# Mutating a nanobody against an Elizabethkingia DUF4348 protein

The target, a DUF4348 domain-containing protein from Elizabethkingia: MKFLNLLFIPFILAGCSQRDENSTYSEEFQKYTGSYKIISYMSDLAVDLNNDKILSNELVDEIYILKNNQTFLDIIQNKSQNNIKLISMFLPKTHITYEYPSSPEGAVQDFSRYGFLSELEFNPDTFHLMKNKYIENGTIDNVEYNKTVLIDKQIKIINSKQLQAFVVKEYFDFNTKSWKALNIKIIFEKMY

The starting nanobody, numbered sequentially like the target: QVQLQESGGGLVQPGGSLRLSCAASGFTGNIISMRWYRQAPGEEREFVAFIFLLADYTNYADSVKGRFTISRDNGKNTLYLQMNSLKPEDTAVYFCVAELLQGDESWGQGTQVTVSS

Computed backbone of the complex, before any changes:
């Protein structure tokens, strides 16, 4: 566990103070602020992430926490600091217990959320992120691992309620009993 | 591990006010946002209010905008929900939820609010 006073991360709060030439865009940006769930988590490979022996490309069928109306994305505008725009994105994280090949309940019960924070620039059709990756920490068979999650910096605005992202993220595939790097298209839908 | 304890619920007449508190303890330094949810008997949990702790941003459900205010105490790990102009429809168990940077959610046990004549 890491230290600390993460509330004082200066990079996120230290925006360029005399920069806000886009006041009209800030009002338009407010239409997109809010909390979003994942409604599609589409992989380039068909995989079995819940050990039911059914392969799927649509991982909403494989990752149970995606069906819970949980928040996986927040779009935020900081009114106090020159209307700086922020994204908080979380993606499902797998934990696998030692018993998992012989007890399928273990792996499917250990999904949690893990994510990152970034500033963003608002353009007419996209959000452009300042970060394109994070390190996901976890444990498999009581051994720590670190895996890089890659995020395409261009988040596409589909409509007033839906955003599209692309990521490359590893998941454990029970069909091959190995970790697979998946190219995933994500559709986020605004809840409020 | 973060532990959350709600308080401040109770019985109030329509048009009255209540202030809910949510005290966070344990390892609280990674909390990045907090929410209030509510749940009436036989219904699904409903979003009420959101506060992001790393920026000046709040959001509310339409049903409570203008009546409820989410805030936190400077220098303490306590979240508040000021509820004004209460209606019978606001009757529910209210839960606070903390979101950590790692994405782990922590839920409180809830506090009952009853709005009745």
């Amino acid at each position: 566990m890491k230290f600390l006073n993460l509330l004082f991360i200066p990079f996120i709060l230290a925006g360029c103070s005399q920069r806000d030439e886009n006041s009209t865009y800030s009002e338009e940006f407010q239409k997109y602020t809010g909390s979003y769930k994942i409604i599609s988590y589409m992989s380039d490979l068909a995989v079995d992430l819940n050990n039911d022996k059914i392969l799927s490309n649509e991982l909403v069928d494989e990752i149970y926490i995606l069906k819970n109306n949980q928040t996986f994305l927040d779009i935020i505008q900081n009114k106090s600091q020159n209307n700086i725009k922020l994204i908080s994105m979380f993606l499902p994280k797998t934990h696998i217990t030692y018993e998992y090949p012989s007890s399928p309940e273990g792996a499917v019960q250990d999904f949690s959320r893990y994510g990152f924070l970034s500033e963003l620039e608002f353009n007419p059709d996209t959000f452009h992120l300042m970060k394109n990756k994070y390190i996901e920490n976890g444990t498999i068979d009581n051994v720590e691992y670190n895996k890089t999650v890659l995020i395409d910096k261009q988040i596409k605005i589909i409509n007033s309620k839906q955003l599209q992202a692309f990521v490359v993220k590893e998941y454990f595939d029970f069909n091959t009993k190995s970790w697979k790097a998946l190219n995933i298209k994500i559709i986020f839908e605004k809840m409020y | 591990q973060v532990q959350l304890q709600e308080s401040g619920g109770g019985l109030v007449q329509p048009g009255g006010s209540l202030r809910l508190s949510c005290a966070a303890s344990g390892f609280t330094g990674n909390i990045i946002s907090m929410r209030w949810y509510r749940q009436a008997p036989g219904e699904e949990r409903e979003f009420v209010a959101f506060i992001f702790l790393l920026a000046d941003y709040t959001n509310y459900a339409d049903s409570v905008k203008g009546r409820f205010t989410i805030s936190r105490d400077n220098g303490k790990n306590t979240l508040y929900l000021q509820m004004n102009s209460l209606k019978p429809e606001d009757t529910a168990v209210y839960f606070c939820v903390a979101e950590l940077l790692q994405g782990d959610e922590s839920w409180g046990q809830g506090t009952q609010v009853t709005v009745s004549s």

The site lay mainly on the target's strands, with charged D74 and R113 amid hydrophobic I76, F90 and L117, and with Y192 ending the chain. Every structure and binding effect here was computed, not measured. Each candidate was compared with the parent, the best design up to that point.

## G29->F + L53->P

This pair was predicted to be severely damaging. Neither binder position, in CDR1 and CDR2 respectively, had held a steady target contact, yet the candidate could not be placed reliably. Proline may have distorted CDR2, but the mutations were not separated here. The parent stayed.

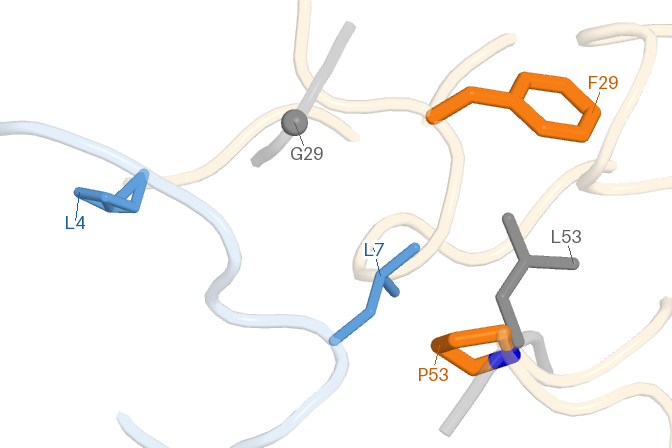
L53->P and G29->F overlaid on the parent's pose near target L4 and L7, with old side chains gray, new ones orange and target residues blue. Here and below, any dashes link polar atoms that lie close in one sampled model; the text follows the consensus of the predictions, so the two can differ.

## R35->E + L101->I

These mutations were also predicted to be very damaging, and were dropped. In CDR1, R35 had formed a salt bridge with target D74, hydrogen-bonded to S35 and rested against T71, while CDR3's L101 had met target L117. No credible pose remained. Putting glutamate beside an aspartate was the likelier cause, though not an isolated one.

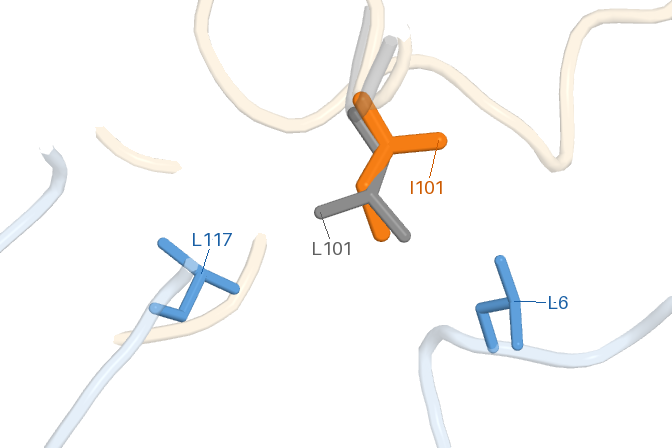
L101->I overlaid on the parent's pose, with target L6 and L117.

## N30->I

Isoleucine at this CDR1 position was predicted to be damaging and was not kept. Neither side chain touched the target consistently. Binder E105 lost its packing against target R113, but the contacts offered no clear explanation.

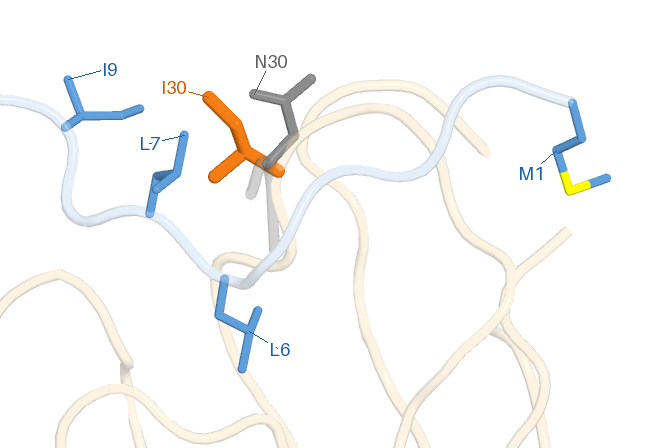
N30->I with target M1, L6, L7 and I9.

## N59->A

The prediction for this CDR2 mutation was heavily damaging, so the parent stood. N59 had hydrogen-bonded to the backbone of target Y192, which alanine's side chain cannot do, and the complex became uncertain. The asparagine may have steadied this parent's pose or the nanobody's own structure.

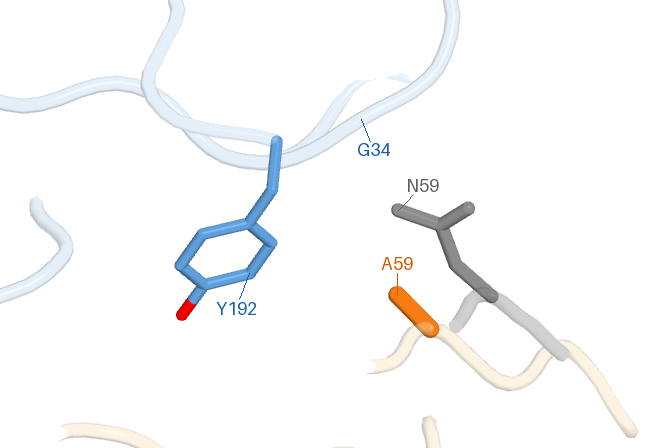
N59->A with target G34 and Y192.

## A55->V + L100->P

Together these were predicted to be advantageous, and the candidate became the parent. In CDR2, valine kept alanine's contact with target N78 and also reached L86. In CDR3, leucine had grazed target F90, and proline grazed both F90 and R113. Binder I32 lost target L117. Fuller hydrophobic packing, a stiffer loop, or both could have helped.

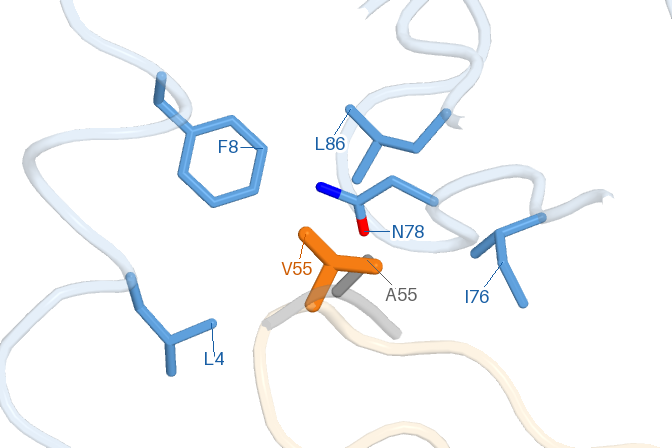
A55->V with target L4, F8, I76, N78 and L86.

## L54->V + Y57->K

This CDR2 pair was predicted to be strongly damaging and was discarded. Binder L54 had only brushed target L4 and L117, whereas Y57 had lain against target T33 and I76. The candidate had no dependable pose. Trading a broad ring for a flexible, charged chain plausibly hurt, though valine may have contributed.

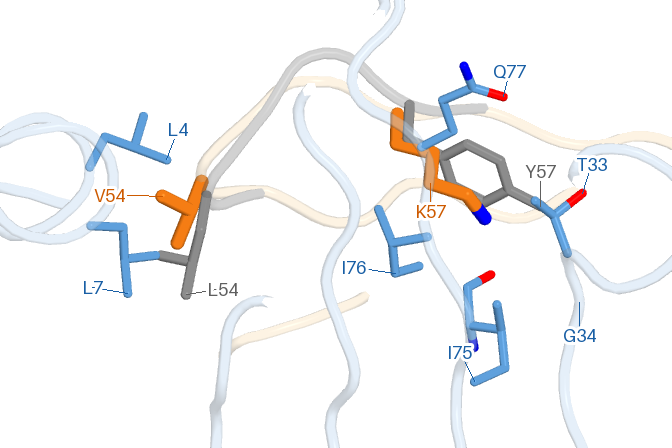
Y57->K and L54->V overlaid on the parent's pose, with target residues including T33, G34 and I76.

## E99->D + D104->N

Predicted to be advantageous, both CDR3 mutations were carried forward. Binder E99 had paired with target R113 and touched F90, but sat near the similarly charged D74. The shorter aspartate kept only the salt bridge, perhaps easing repulsion. Binder D104 had skimmed target F111 to R113; asparagine lay against Q70 and S112 and hydrogen-bonded to Q70 and the R113 backbone.

Binder E105 gained hydrogen bonds to target Q70 and T71. Binder N59 lost its bond to target Y192, suggesting that bond was dispensable here.

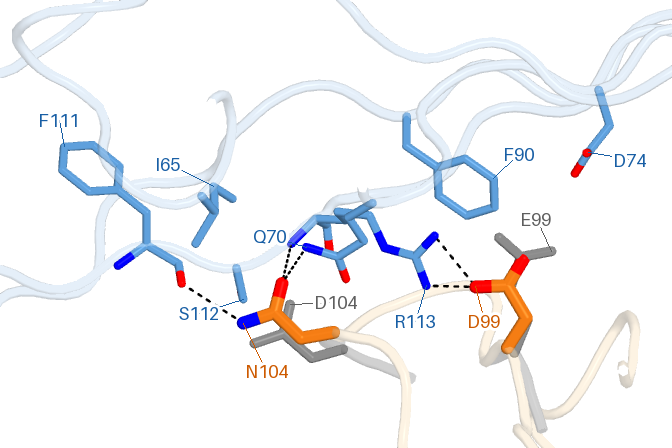
D104->N and E99->D with target residues including Q70, D74, S112 and R113.

## I32->P + F50->L

The combination was predicted to be badly damaging, leaving the parent in place. CDR1's I32 had rested on target F90, and proline made no lasting contact. CDR2's F50 had covered target D74, whereas leucine merely brushed S35. Binder F52 and L101 picked up D74 and F90 respectively, apparently without compensating, and binder Q102 lost its hydrogen bond to target Y114.

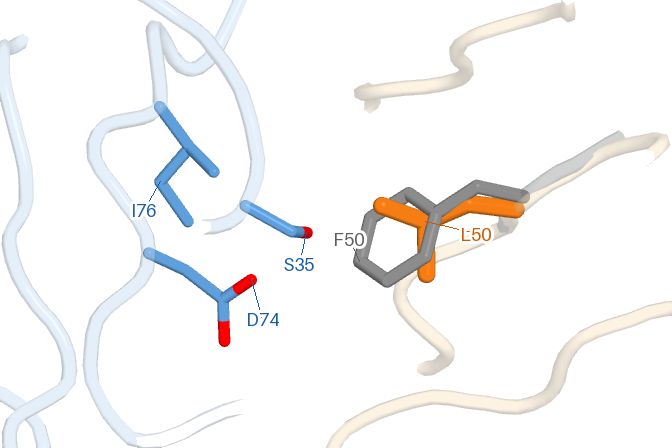
F50->L with target S35, D74 and I76.

## V55->Y + L101->M

This candidate's mutations were predicted to be damaging and went no further. Tyrosine met the same target residues as valine, N78 and L86. Methionine kept leucine's packing and backbone hydrogen bond with target G115 and added L117. Binder N104 lost its bond to the target R113 backbone. Tyrosine may have been too bulky, but neither mutation could be blamed alone.

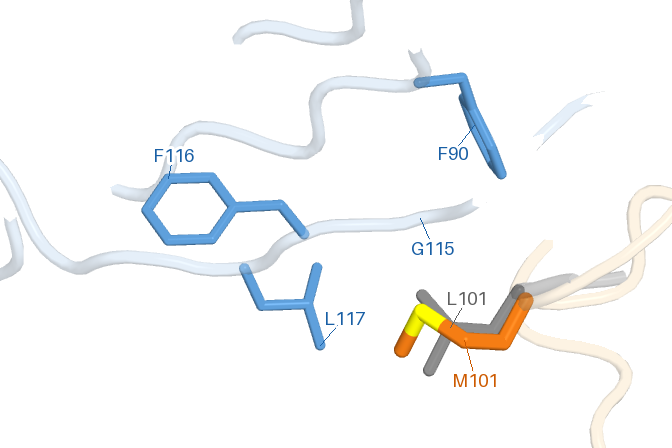
L101->M with target F90, G115, F116 and L117.

## E105->P

Proline at this CDR3 position was predicted to be advantageous, giving a new parent. Glutamate had touched target Q70 and made backbone-involving hydrogen bonds with Q70 and T71. Proline gave up those bonds and nestled against Q70 and R113. Binder N104 lost Q70, while binder V55 reached target L13 and Y57 bonded to the target G34 backbone. A more rigid loop with snug packing may have outweighed the lost polar contacts.

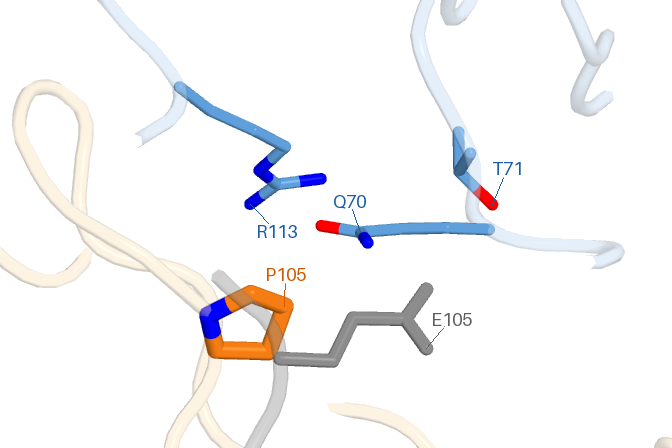
E105->P with target Q70, T71 and R113.

## D99->R + G103->S

A sharply damaging effect was predicted, and neither CDR3 mutation was retained. Arginine reached target T71 and F90, but replaced the salt bridge to R113 with a nearby like charge. Binder G103 had bonded backbone to backbone with R113, which serine hardly touched. The pose shifted, plausibly through repulsion, loss of glycine's flexibility, or both.

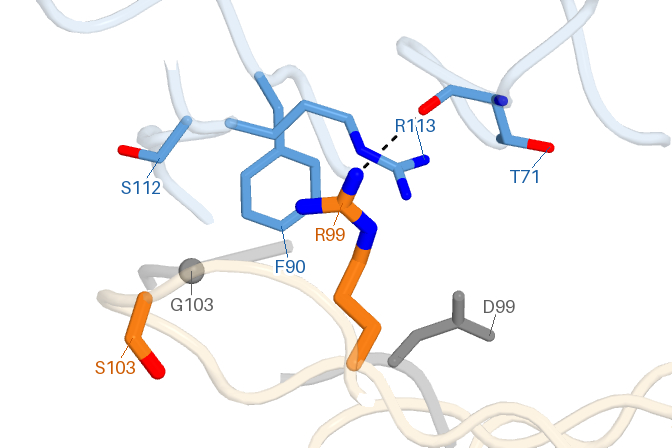
D99->R and G103->S with target T71, F90, S112 and R113.

## D56->E + L101->F

These were predicted to be tolerated, with no gain, so the parent remained. In CDR2, glutamate kept the backbone bond with target K79 and the packing against S80, but lost aspartate's hydrogen bonds to N78 and S80. Phenylalanine retained leucine's contacts with target G115 and L117 and added F116. Gains and losses may have cancelled.

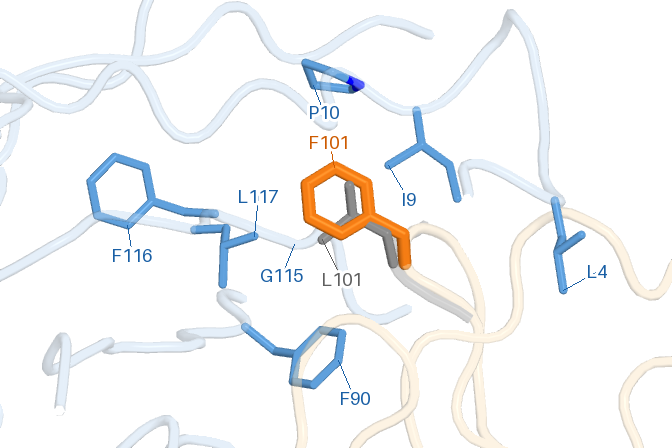
L101->F with target residues including F90, G115, F116 and L117.

## D99->T

Threonine was predicted to be tolerated, but did not displace the parent. It exchanged the salt bridge to target R113 for packing against F90. A negative charge therefore seemed optional at this binder position.

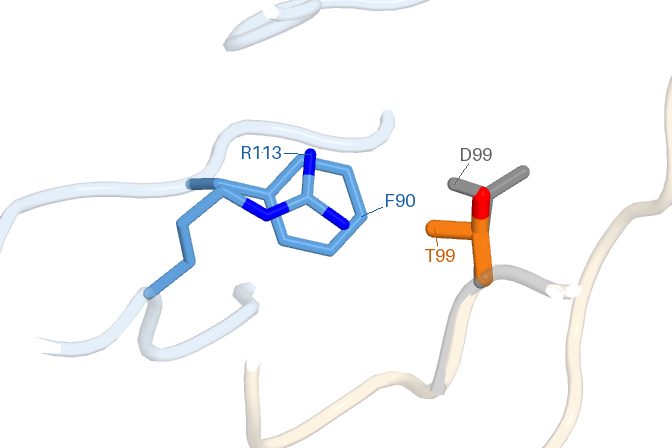
D99->T with target F90 and R113.

## F50->D

On its own, this mutation was predicted to be profoundly damaging and was rejected. A ring lying against target D74 became a negative charge beside it. Binder R35 lost target S35 and T71, and framework Y37 lost its hydrogen bond to target Y192. Repulsion and lost packing probably unsettled the whole patch.

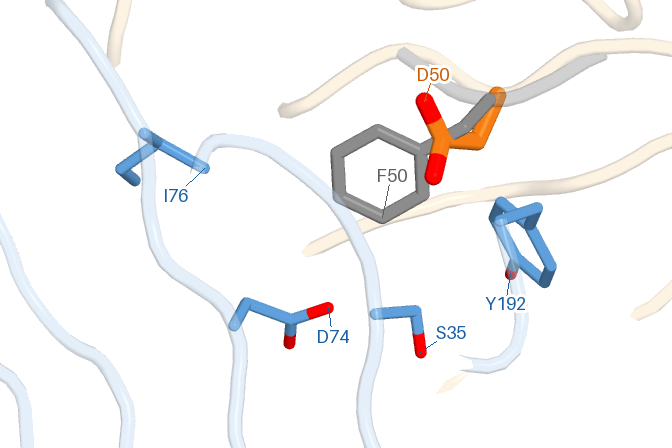
F50->D with target S35, D74, I76 and Y192.

## G29->F

Alone, this CDR1 mutation was predicted to be tolerated, and the parent was unchanged. Neither residue held a steady target contact, though binder V55 lost target L13. This pointed toward L53->P as the trouble in the earlier pair, although that parent was different.

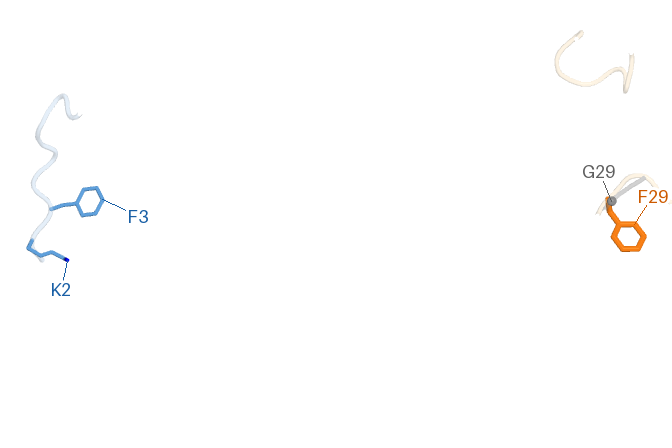
G29->F with target K2 and F3.

## A55->V + E99->D + L100->P + D104->N + E105->P

The best design came from the E105->P candidate and carried these mutations. They were predicted to be highly advantageous over the start, with a confidently modelled interface.

Its sequence: QVQLQESGGGLVQPGGSLRLSCAASGFTGNIISMRWYRQAPGEEREFVAFIFLLVDYTNYADSVKGRFTISRDNGKNTLYLQMNSLKPEDTAVYFCVADPLQGNPSWGQGTQVTVSS

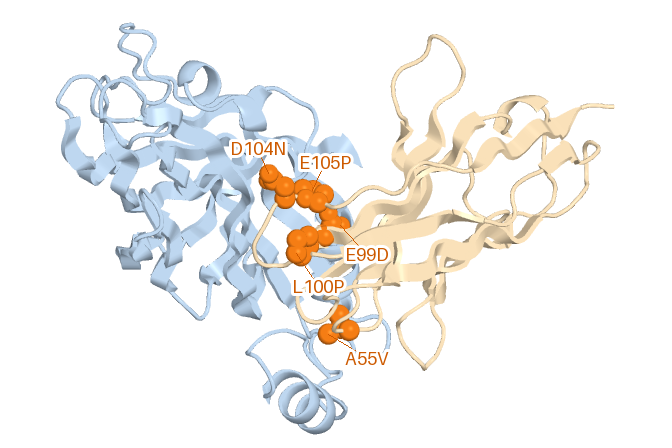
The final complex, with the target pale blue, the binder pale orange and side chains differing from the start as orange spheres.

## What the predictions favored

Around target D74, the predictions favored a positive R35 and an aromatic F50 on the binder, with framework Y37 and F47 meeting target Y192. In CDR2, the best design set aromatic F52 and Y57 against target I76, compact hydrophobic V55 against L86, and polar D56 along the N78 to S80 loop. Binder I32 covered target F90.

In CDR3, they favored a short aspartate or threonine at 99, a hydrophobic residue at 101, and G103, N104 and P105 around target R113, with binder 101 and 103 bonding backbone to backbone with the target.

They argued against losing N30 or N59 to nonpolar residues and against an acid at binder 50. From paired mutations only, they also cautioned against an acid at 35, arginine at 99, lysine at 57, and proline at 32 or 53.